# Recognition of a Phage Related Protein by an Antibody Fv

The target was a phage related protein from Alphaproteobacteria: MSSGISFEEHAARDARLVILKGLNEQTDGRLNEVLLTGLLETFGHNRSREWVRTQLLKLKELGAVTLVEAGSVFVASITRAGVDHVQRRSIIEGINRPSPEI

The starting heavy (HC) and light (LC) chains, each numbered sequentially, were: VH: EVQLVQSGAEVKKPGESLKISCKGSGYTSTDYFIGWVRQMPGKGLEWMGIIYLYNSNTRYSPSFQGQVTISADKSITTAYLQWSSLKASDTAMYYCARTRGKIFSFELYLWGQGTLVTVSS VL: DIVMTQTPLSSPVTLGQPASISCRSSQSLDKSLYGYTLSWLQQRPGQPPRLLIYEISNRASGVPDRFSGSGAGTDFTLKISRVEAEDVGVYYCMQSERLLYTFGGGTKVEIK

Predicted starting complex, target first:
């Protein structure tokens, strides 16, 4: 973890990891932004849908998800790169590293 | 084998501090939650709180908010339950329990053996 | 907070006969992002709790098939088809919605 990263950037990087973990647990790899907002609240990120949308756009920029707009909400889908990040096969800068697993 | 191993029984006096531990063994993932459950002598189960080891995000039952501190050391897969000043009414068995799944399966599945805390003058 | 009410408080059962334990929640426990959040625990005398049933009806690893769970909405049932001596203990329903846990008051199963 780089020194000099703000508290807000640390929170954002943790939230991005939580989003990927949540998507990776879905059979189809997908969740909409309303469900992701609820998931993030469960993990200690009590943030607006707009903040969540910002994280989703960043994850798309990083290649970890794809986004489709369905009505007024994003639907996020995890990519191969996002899965590889969660599984520690290839780490994406800007997303917290997952813990090792047995 | 996968298990939770708790620290040993404690005999304390009112006003003393105490920190008990719950160590995951046979796995190293920090993606699980560890919860703490109190069982007073002859009584049922009471949820005290829960911690996500990865980021130390902690949630307390309203009955226990401000009464105990839950913390973790994720480098050794360990959660802690701590009192700053014990009362005789804290005499109980304390269990830790790990969730069955990581993100969506929050049943308390893996249980520690319990730590008996006795607080008496 | 979701309140879990268990009946009966005590269930003395003749060896080999069925037992049935009821749990009622103060709010519906509908399927959510987190699945169904109703579980059953068994606590044998002198032992820690053990997860018996999760998501209403799924037996945890190593749990014999004489244990079954059912229910929907606010009403849930644990059944033991033929009680054995090793089934003596206290049974708790547990809800785990959004990491906010509540337990039923417990039902003591004993051989009469």
């Amino acid at each position: 973890m780089s020194s000099g990263i703000s508290f807000e950037e640390h929170a954002a990087r943790d939230a991005r990891l939580v989003i990927l973990k949540g998507l990776n647990e879905q059979t189809d790899g997908r969740l909409n932004e309303v469900l992701l907002t609820g998931l993030l609240e469960t993990f200690g990120h009590n943030r607006s849908r707009e903040w969540v949308r910002t994280q989703l756009l960043k994850l798309k920029e990083l290649g970890a998800v794809t986004l489709v707009e369905a009505g007024s909400v994003f639907v996020a889908s995890i990519t191969r790169a996002g899965v590889d990040h969660v599984q520690r096969r290839s780490i994406i800068e800007g997303i917290n590293r997952p813990s090792p697993e047995i | 084998e996968v298990q939770l191993v708790q620290s040993g029984a404690e005999v304390k006096k009112p006003g003393e501090s105490l920190k008990i531990s719950c160590k995951g063994s046979g796995y190293t993932s920090t993606d699980y939650f560890i919860g703490w459950v109190r069982q007073m002598p002859g009584k049922g189960l009471e949820w005290m709180g829960i911690i996500y080891l990865y980021n130390s995000n902690t949630r307390y039952s309203p009955s226990f908010q401000g009464q105990v501190t839950i913390s973790a050391d994720k480098s050794i897969t360990t959660a802690y339950l701590q009192w700053s000043s014990l009362k005789a009414s804290d005499t109980a068995m304390y269990y830790c329990a790990r969730t069955r799944g990581k993100i969506f399966s929050f049943e308390l599945y893996l249980w520690g053996q319990g730590t008996l805390v006795t607080v008496s003058s | 907070d979701i309140v879990m009410t268990q009946t009966p408080l005590s269930s003395p059962v003749t060896l080999g006969q069925p037992a049935s334990i009821s749990c009622r929640s103060s709010q519906s426990l509908d399927k959510s992002l987190y699945g169904y959040t109703l579980s059953w625990l068994q606590q044998r005398p002198g032992q820690p709790p053990r997860l018996l049933i999760y998501e209403i009806s799924n037996r945890a690893s190593g749990v014999p098939d004489r244990f079954s769970g059912s229910g929907a909405g606010t009403d849930f049932t644990l059944k033991i088809s033929r009680v054995e001596a090793e089934d003596v203990g206290v049974y708790y329903c547990m809800q785990s919605e959004r990491l906010l846990y509540t337990f039923g008051g417990g039902t003591k199963v004993e051989i009469k």

All structures and binding outcomes here were predicted, not measured.

## The HC CDR3 tip and neighboring loops

The first mutant was HC I103Y + LC L33Q. HC Ile103 lay against the target's Lys21, Glu25 and Phe43, while LC Leu33 grazed Gln26, Leu31 and Leu35 (residues without a chain label belong to the target). Predicted affinity declined sharply, and no reliable complex emerged. Tyrosine may have been too bulky, though its effect was not isolated.

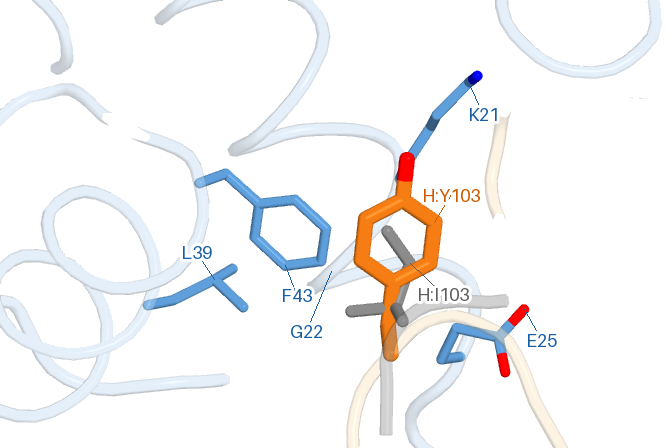
HC I103Y, old side chain gray and new orange, with target Lys21, Glu25 and Phe43 in blue. These views use one predicted model apiece and draw its polar contacts as dashes; the description keeps to bonds found in a majority of the models.

HC T28M + HC R59N replaced a threonine touching Ile102 and an arginine brushing Glu41 and Thr42. The prediction was a regression from the current lead. Methionine found no lasting partner and asparagine only grazed Thr42, suggesting that neither compensated for the lost contacts.

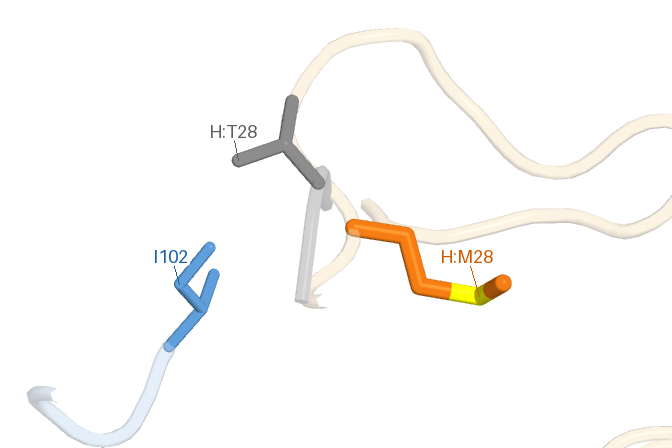
HC T28M near Ile102, with the old binder superposed on the new pose.

HC F33Y + LC L33F + LC R98W changed a ring resting on Phe43, the leucine near Leu35 and an unengaged arginine. This binder was expected to hold the target far less tightly. Without a dependable pose, the cause remained unclear.

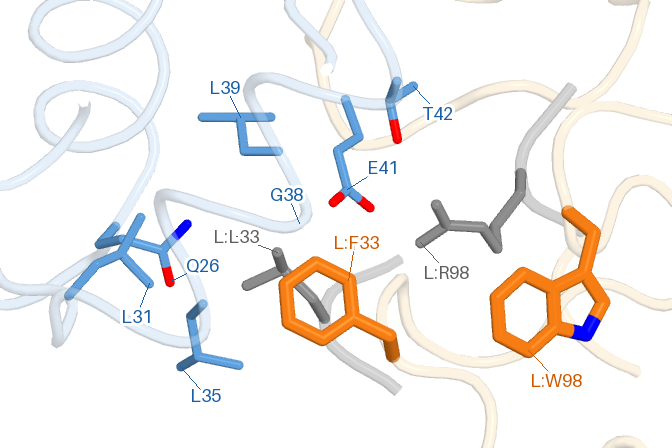
LC L33F + LC R98W, placed on the earlier pose, with Leu35, Leu39 and Thr42.

## The CDR1 loops and HC CDR2

In HC Y27L + HC D31T + LC L33F, the outgoing tyrosine had skimmed Ile102 and the leucine Leu35. The aspartate had formed a salt bridge with Lys21 but sat near the like charge of Glu101. Computed affinity showed a large improvement, and this mutant became the current lead.

HC Leu27 settled against Ile102, HC Thr31 lightly touched Lys21 and Ser99, and LC Phe33 covered Leu35 and Leu39. HC Ile103 gained a backbone hydrogen bond to Glu25. Better hydrophobic packing and less repulsion plausibly outweighed the lost salt bridges to Lys21 and, from HC Lys102, to Glu101, but no single mutation could be credited.

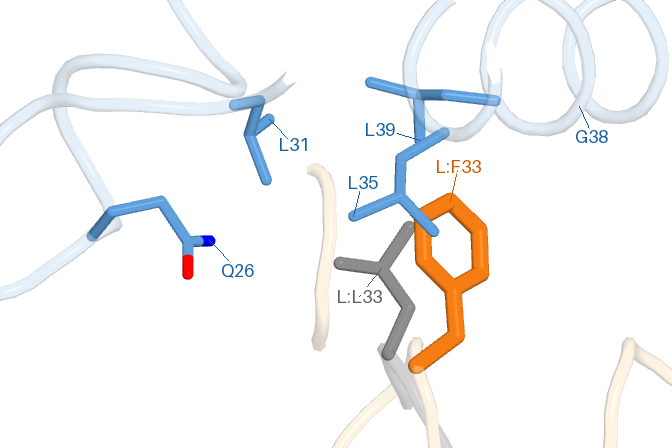
LC L33F with Leu31, Leu35 and Leu39.

HC Y54N + HC R100L + HC I103L altered a tyrosine contacting Asp14 and hydrogen-bonding to Asn96, an arginine grazing Glu101, and the isoleucine seated among Gly22, Leu39 and Phe43. Predicted affinity fell steeply. HC Asn54 scarcely reached Asp14, HC Leu100 had no steady partner, and HC Leu103 traded Gly22 for Val18. Both the missing ring and the altered branching may have loosened the fit.

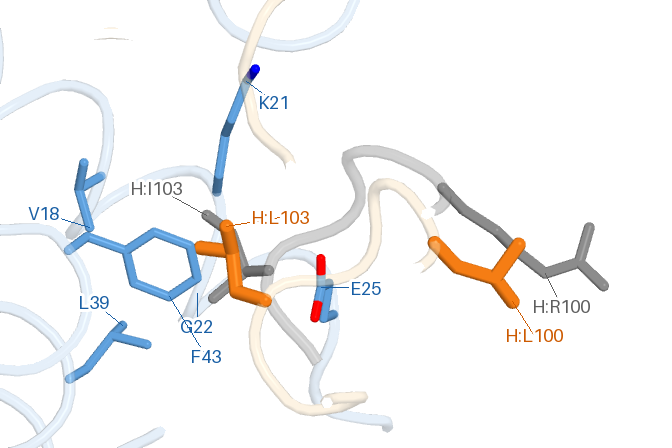
HC I103L + HC R100L with Val18, Gly22 and Glu25.

HC Y54K + LC F33Y replaced the same tyrosine and the phenylalanine covering Leu35 and Leu39. The modelled result was a step back from the current lead. HC Lys54 formed a salt bridge with Asp14 but lost Asn96. LC Tyr33 made a backbone hydrogen bond to Gln26 and exchanged Leu39 for Leu31, while LC Tyr34 lost its bond to Thr42. The new polar contacts apparently did not repay these losses.

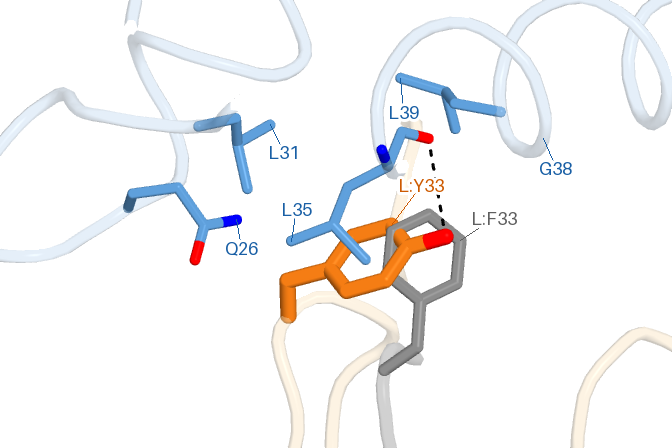
LC F33Y with Gln26, Leu31, Leu35 and Leu39.

HC L27F + HC N57D changed residues resting on Ile102 and Gly44, respectively. This binder was predicted to engage the target more tightly and became the current lead. HC Asp57 stayed on Gly44, and HC Phe27 only brushed Ser99 and Pro100. However, HC Thr28 gained hydrogen bonds to Ser99 and HC Thr30 met Leu17, so the benefit may have come indirectly, through a reseated CDR1 loop.

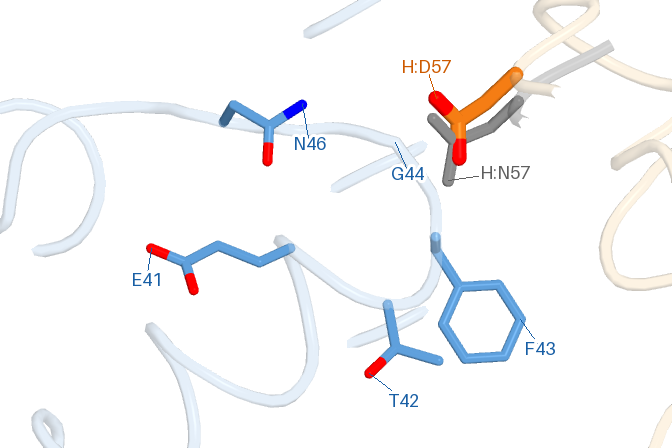
HC N57D with Phe43, Gly44 and Asn46.

## Around Asp14, Thr42 and Phe43

HC G26E + HC Y52M replaced a glycine skimming Pro100 and Ile102 and a tyrosine that hydrogen-bonded to Asp14 while leaning on Phe43. Computed affinity showed a large decline. Glutamate found no stable contact, methionine kept only Phe43, and HC Thr30 shifted from Leu17, Arg97 and Ser99 to Asp14. Methionine's inability to replace the tyrosine hydroxyl probably contributed.

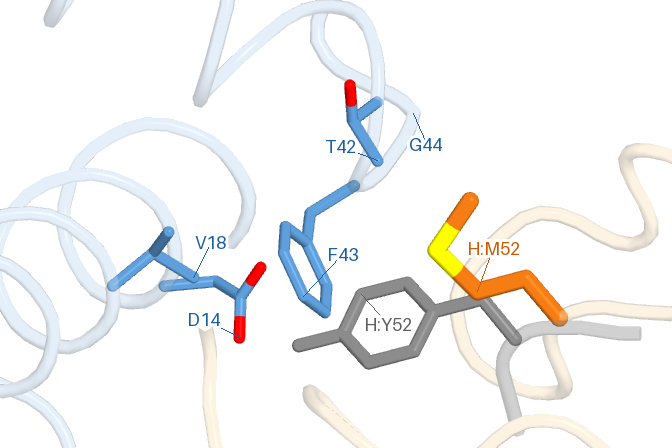
HC Y52M with Asp14 and Phe43.

HC F27Y + HC D57Y + LC L99V altered residues beside Ser99, Gly44 and Thr42, respectively. Predicted affinity dropped markedly. The Gly44 and Thr42 contacts survived, but HC Tyr27 moved to Ile102, HC Thr28 lost its bonds to Ser99, and HC Thr30 left Leu17. This again suggested that the seating of HC CDR1 mattered.

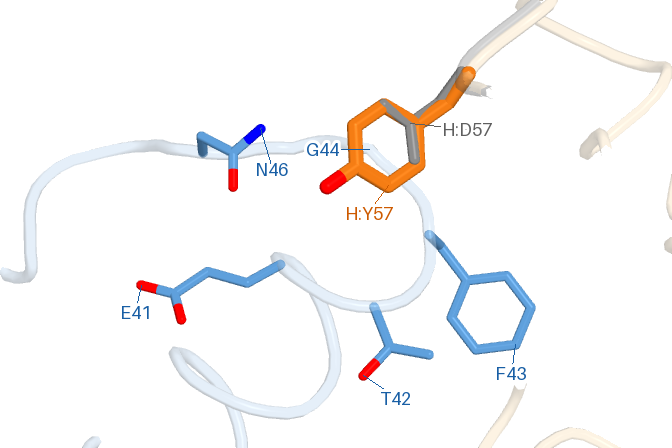
HC D57Y with Thr42, Gly44 and Asn46.

HC F33M + HC I103A + HC F104K changed the ring on Phe43 and the CDR3 pair lying across Gly22, Glu25 and Leu39. The prediction was a severe regression, with no trustworthy pose. Shrinking one hydrophobic side chain and charging its neighbor probably suited this largely nonpolar helical surface poorly.

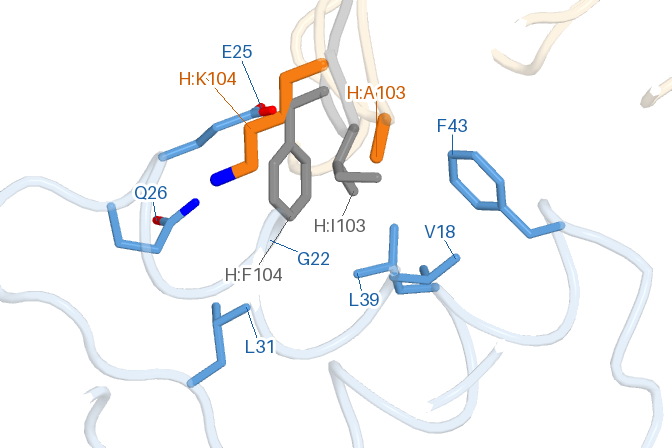
HC I103A + HC F104K, placed on the earlier pose, with Gly22, Glu25 and Leu39.

HC G26R + LC L99S replaced the glycine near Pro100 and the leucine against Thr42. The binder was expected to hold far less tightly than the current lead. Neither new residue kept a steady contact, and HC Thr28 again lost its bonds to Ser99. The loop may have needed glycine's flexibility, and serine was probably too short to cover Thr42.

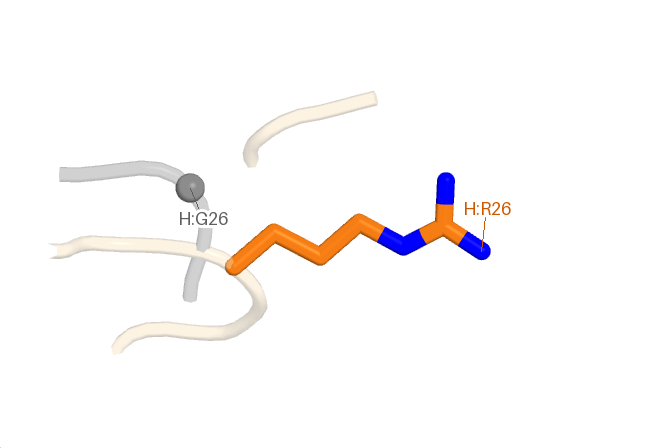
HC G26R, with no target residue close enough to draw.

HC Y54Q + HC R59N removed the tyrosine spanning Asp14 and Asn96 and an arginine that by now hydrogen-bonded to the backbone of Glu41 and Thr42. Computed affinity showed a decline. Glutamine retained only Asp14, and asparagine disengaged, consistent with a need for reach at both positions.

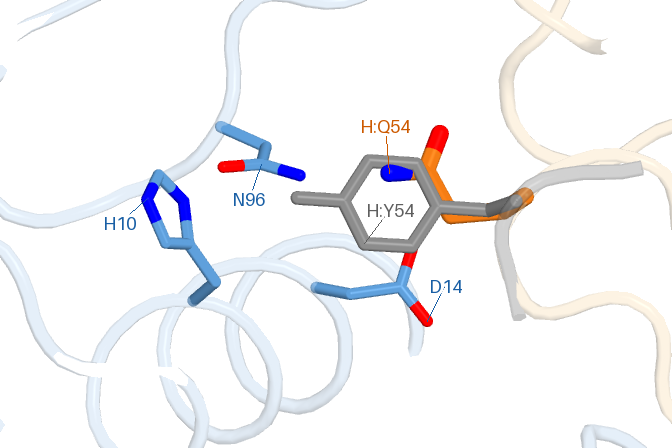
HC Y54Q with His10, Asp14 and Asn96.

## The helical face and its aromatic partners

HC T31S + HC Y52L + LC Y34M changed residues that hydrogen-bonded to Lys21, Asp14 and Thr42, respectively. Predicted affinity fell sharply, and the complex could not be modelled reliably. Losing the tyrosine hydroxyls was one plausible cause.

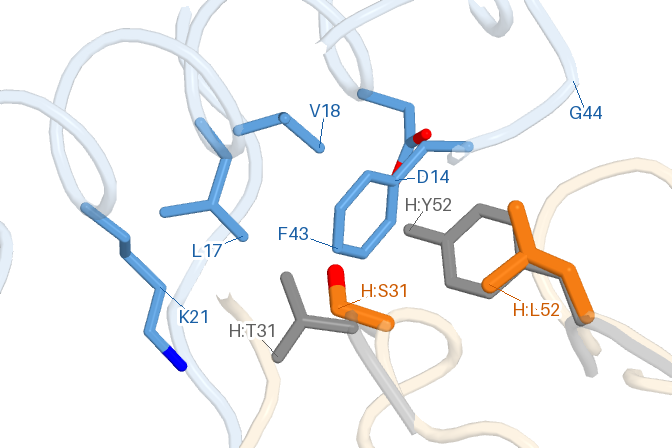
HC T31S + HC Y52L, placed on the earlier pose, with Asp14, Leu17 and Lys21.

HC I103L + LC Y34R altered the isoleucine wedged against the helices and the tyrosine bonded to Thr42. The modelled result was a large regression. HC Leu103 kept its backbone bond to Glu25 but lost Gly22 and Leu39, and LC Arg34 found no lasting partner. Both HC Leu103 mutants lost Gly22, suggesting that shape mattered beyond hydrophobicity.

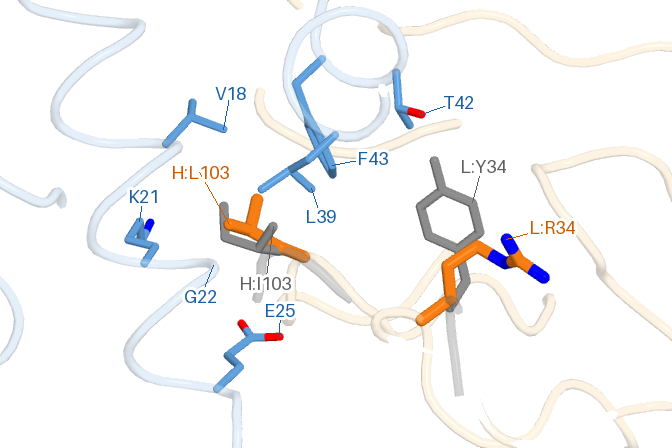
HC I103L + LC Y34R with Gly22, Leu39 and Thr42.

HC Y52R + HC F104G replaced the tyrosine between Asp14 and Phe43 and the ring covering Gly22, Glu25, Leu31 and Leu39. This binder was predicted to engage less tightly. HC Arg52 formed a salt bridge with Asp14 and bonded to the Phe43 backbone, while HC Gly104 kept only its backbone bond to Glu25. Lost ring packing may have outweighed the polar gains.

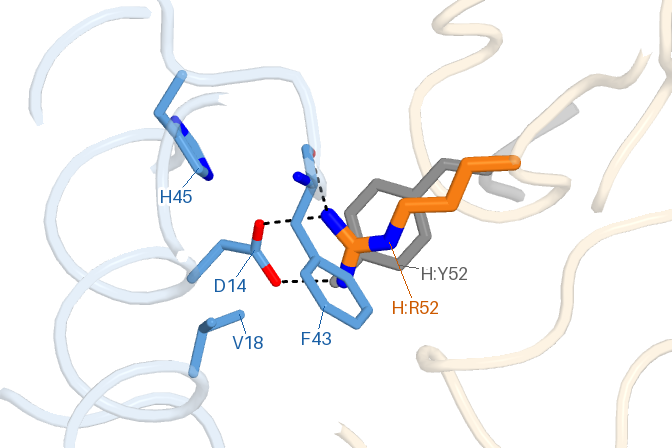
HC Y52R with Asp14 and Phe43.

HC T31I + HC F106W changed the threonine on Leu17 and Lys21 and the phenylalanine on Thr42 and Phe43. Computed affinity showed little departure from the current lead, which was retained. HC Ile31 added Val18 and Phe43 but gave up the hydrogen bond to Lys21, while HC Trp106 merely grazed Thr42. Gains and losses may have cancelled.

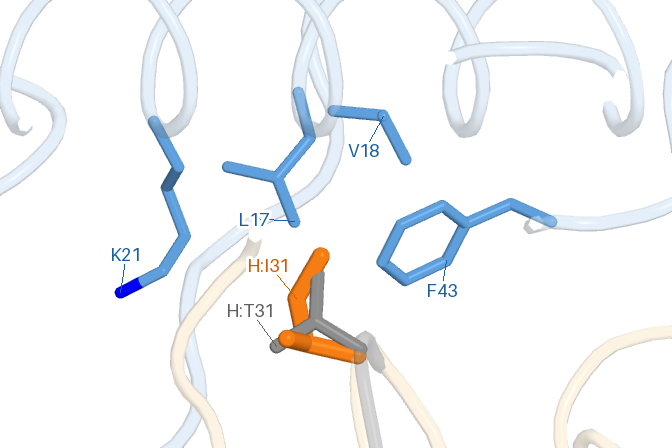
HC T31I with Leu17, Val18, Lys21 and Phe43.

## The interface as a whole

The best design, predicted to bind far better than the start, carried HC Y27F + HC D31T + HC N57D + LC L33F: VH: EVQLVQSGAEVKKPGESLKISCKGSGFTSTTYFIGWVRQMPGKGLEWMGIIYLYNSDTRYSPSFQGQVTISADKSITTAYLQWSSLKASDTAMYYCARTRGKIFSFELYLWGQGTLVTVSS VL: DIVMTQTPLSSPVTLGQPASISCRSSQSLDKSFYGYTLSWLQQRPGQPPRLLIYEISNRASGVPDRFSGSGAGTDFTLKISRVEAEDVGVYYCMQSERLLYTFGGGTKVEIK

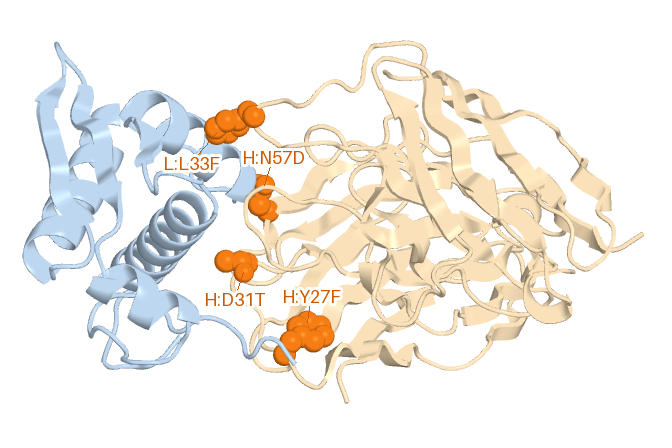
The final complex, target pale blue and binder pale orange, with side chains that differ from the start as orange spheres.

Because mutations always came in groups, preferences at single positions remained inferences. The predictions favored a hydrophobic center: β-branched HC Ile103 and aromatic HC Phe104 over Gly22 and Leu39, with backbone bonds to Glu25, flanked by HC Phe33 on Phe43 and LC Phe33 on Leu35 and Leu39.

Around it, they favored hydrogen-bonding tyrosines at HC 52, HC 54 and LC 34, with long HC Arg59 and nonpolar LC Leu99 reaching Thr42. In HC CDR1, they favored glycine at 26, threonines at 28 and 30 holding the Arg97–Ser99 loop, and an uncharged, β-branched residue at 31. They disfavored resizing or charging the CDR3 tip, trading the tyrosines for smaller or charged residues even where a salt bridge formed, and pulling HC CDR1 away from Ser99.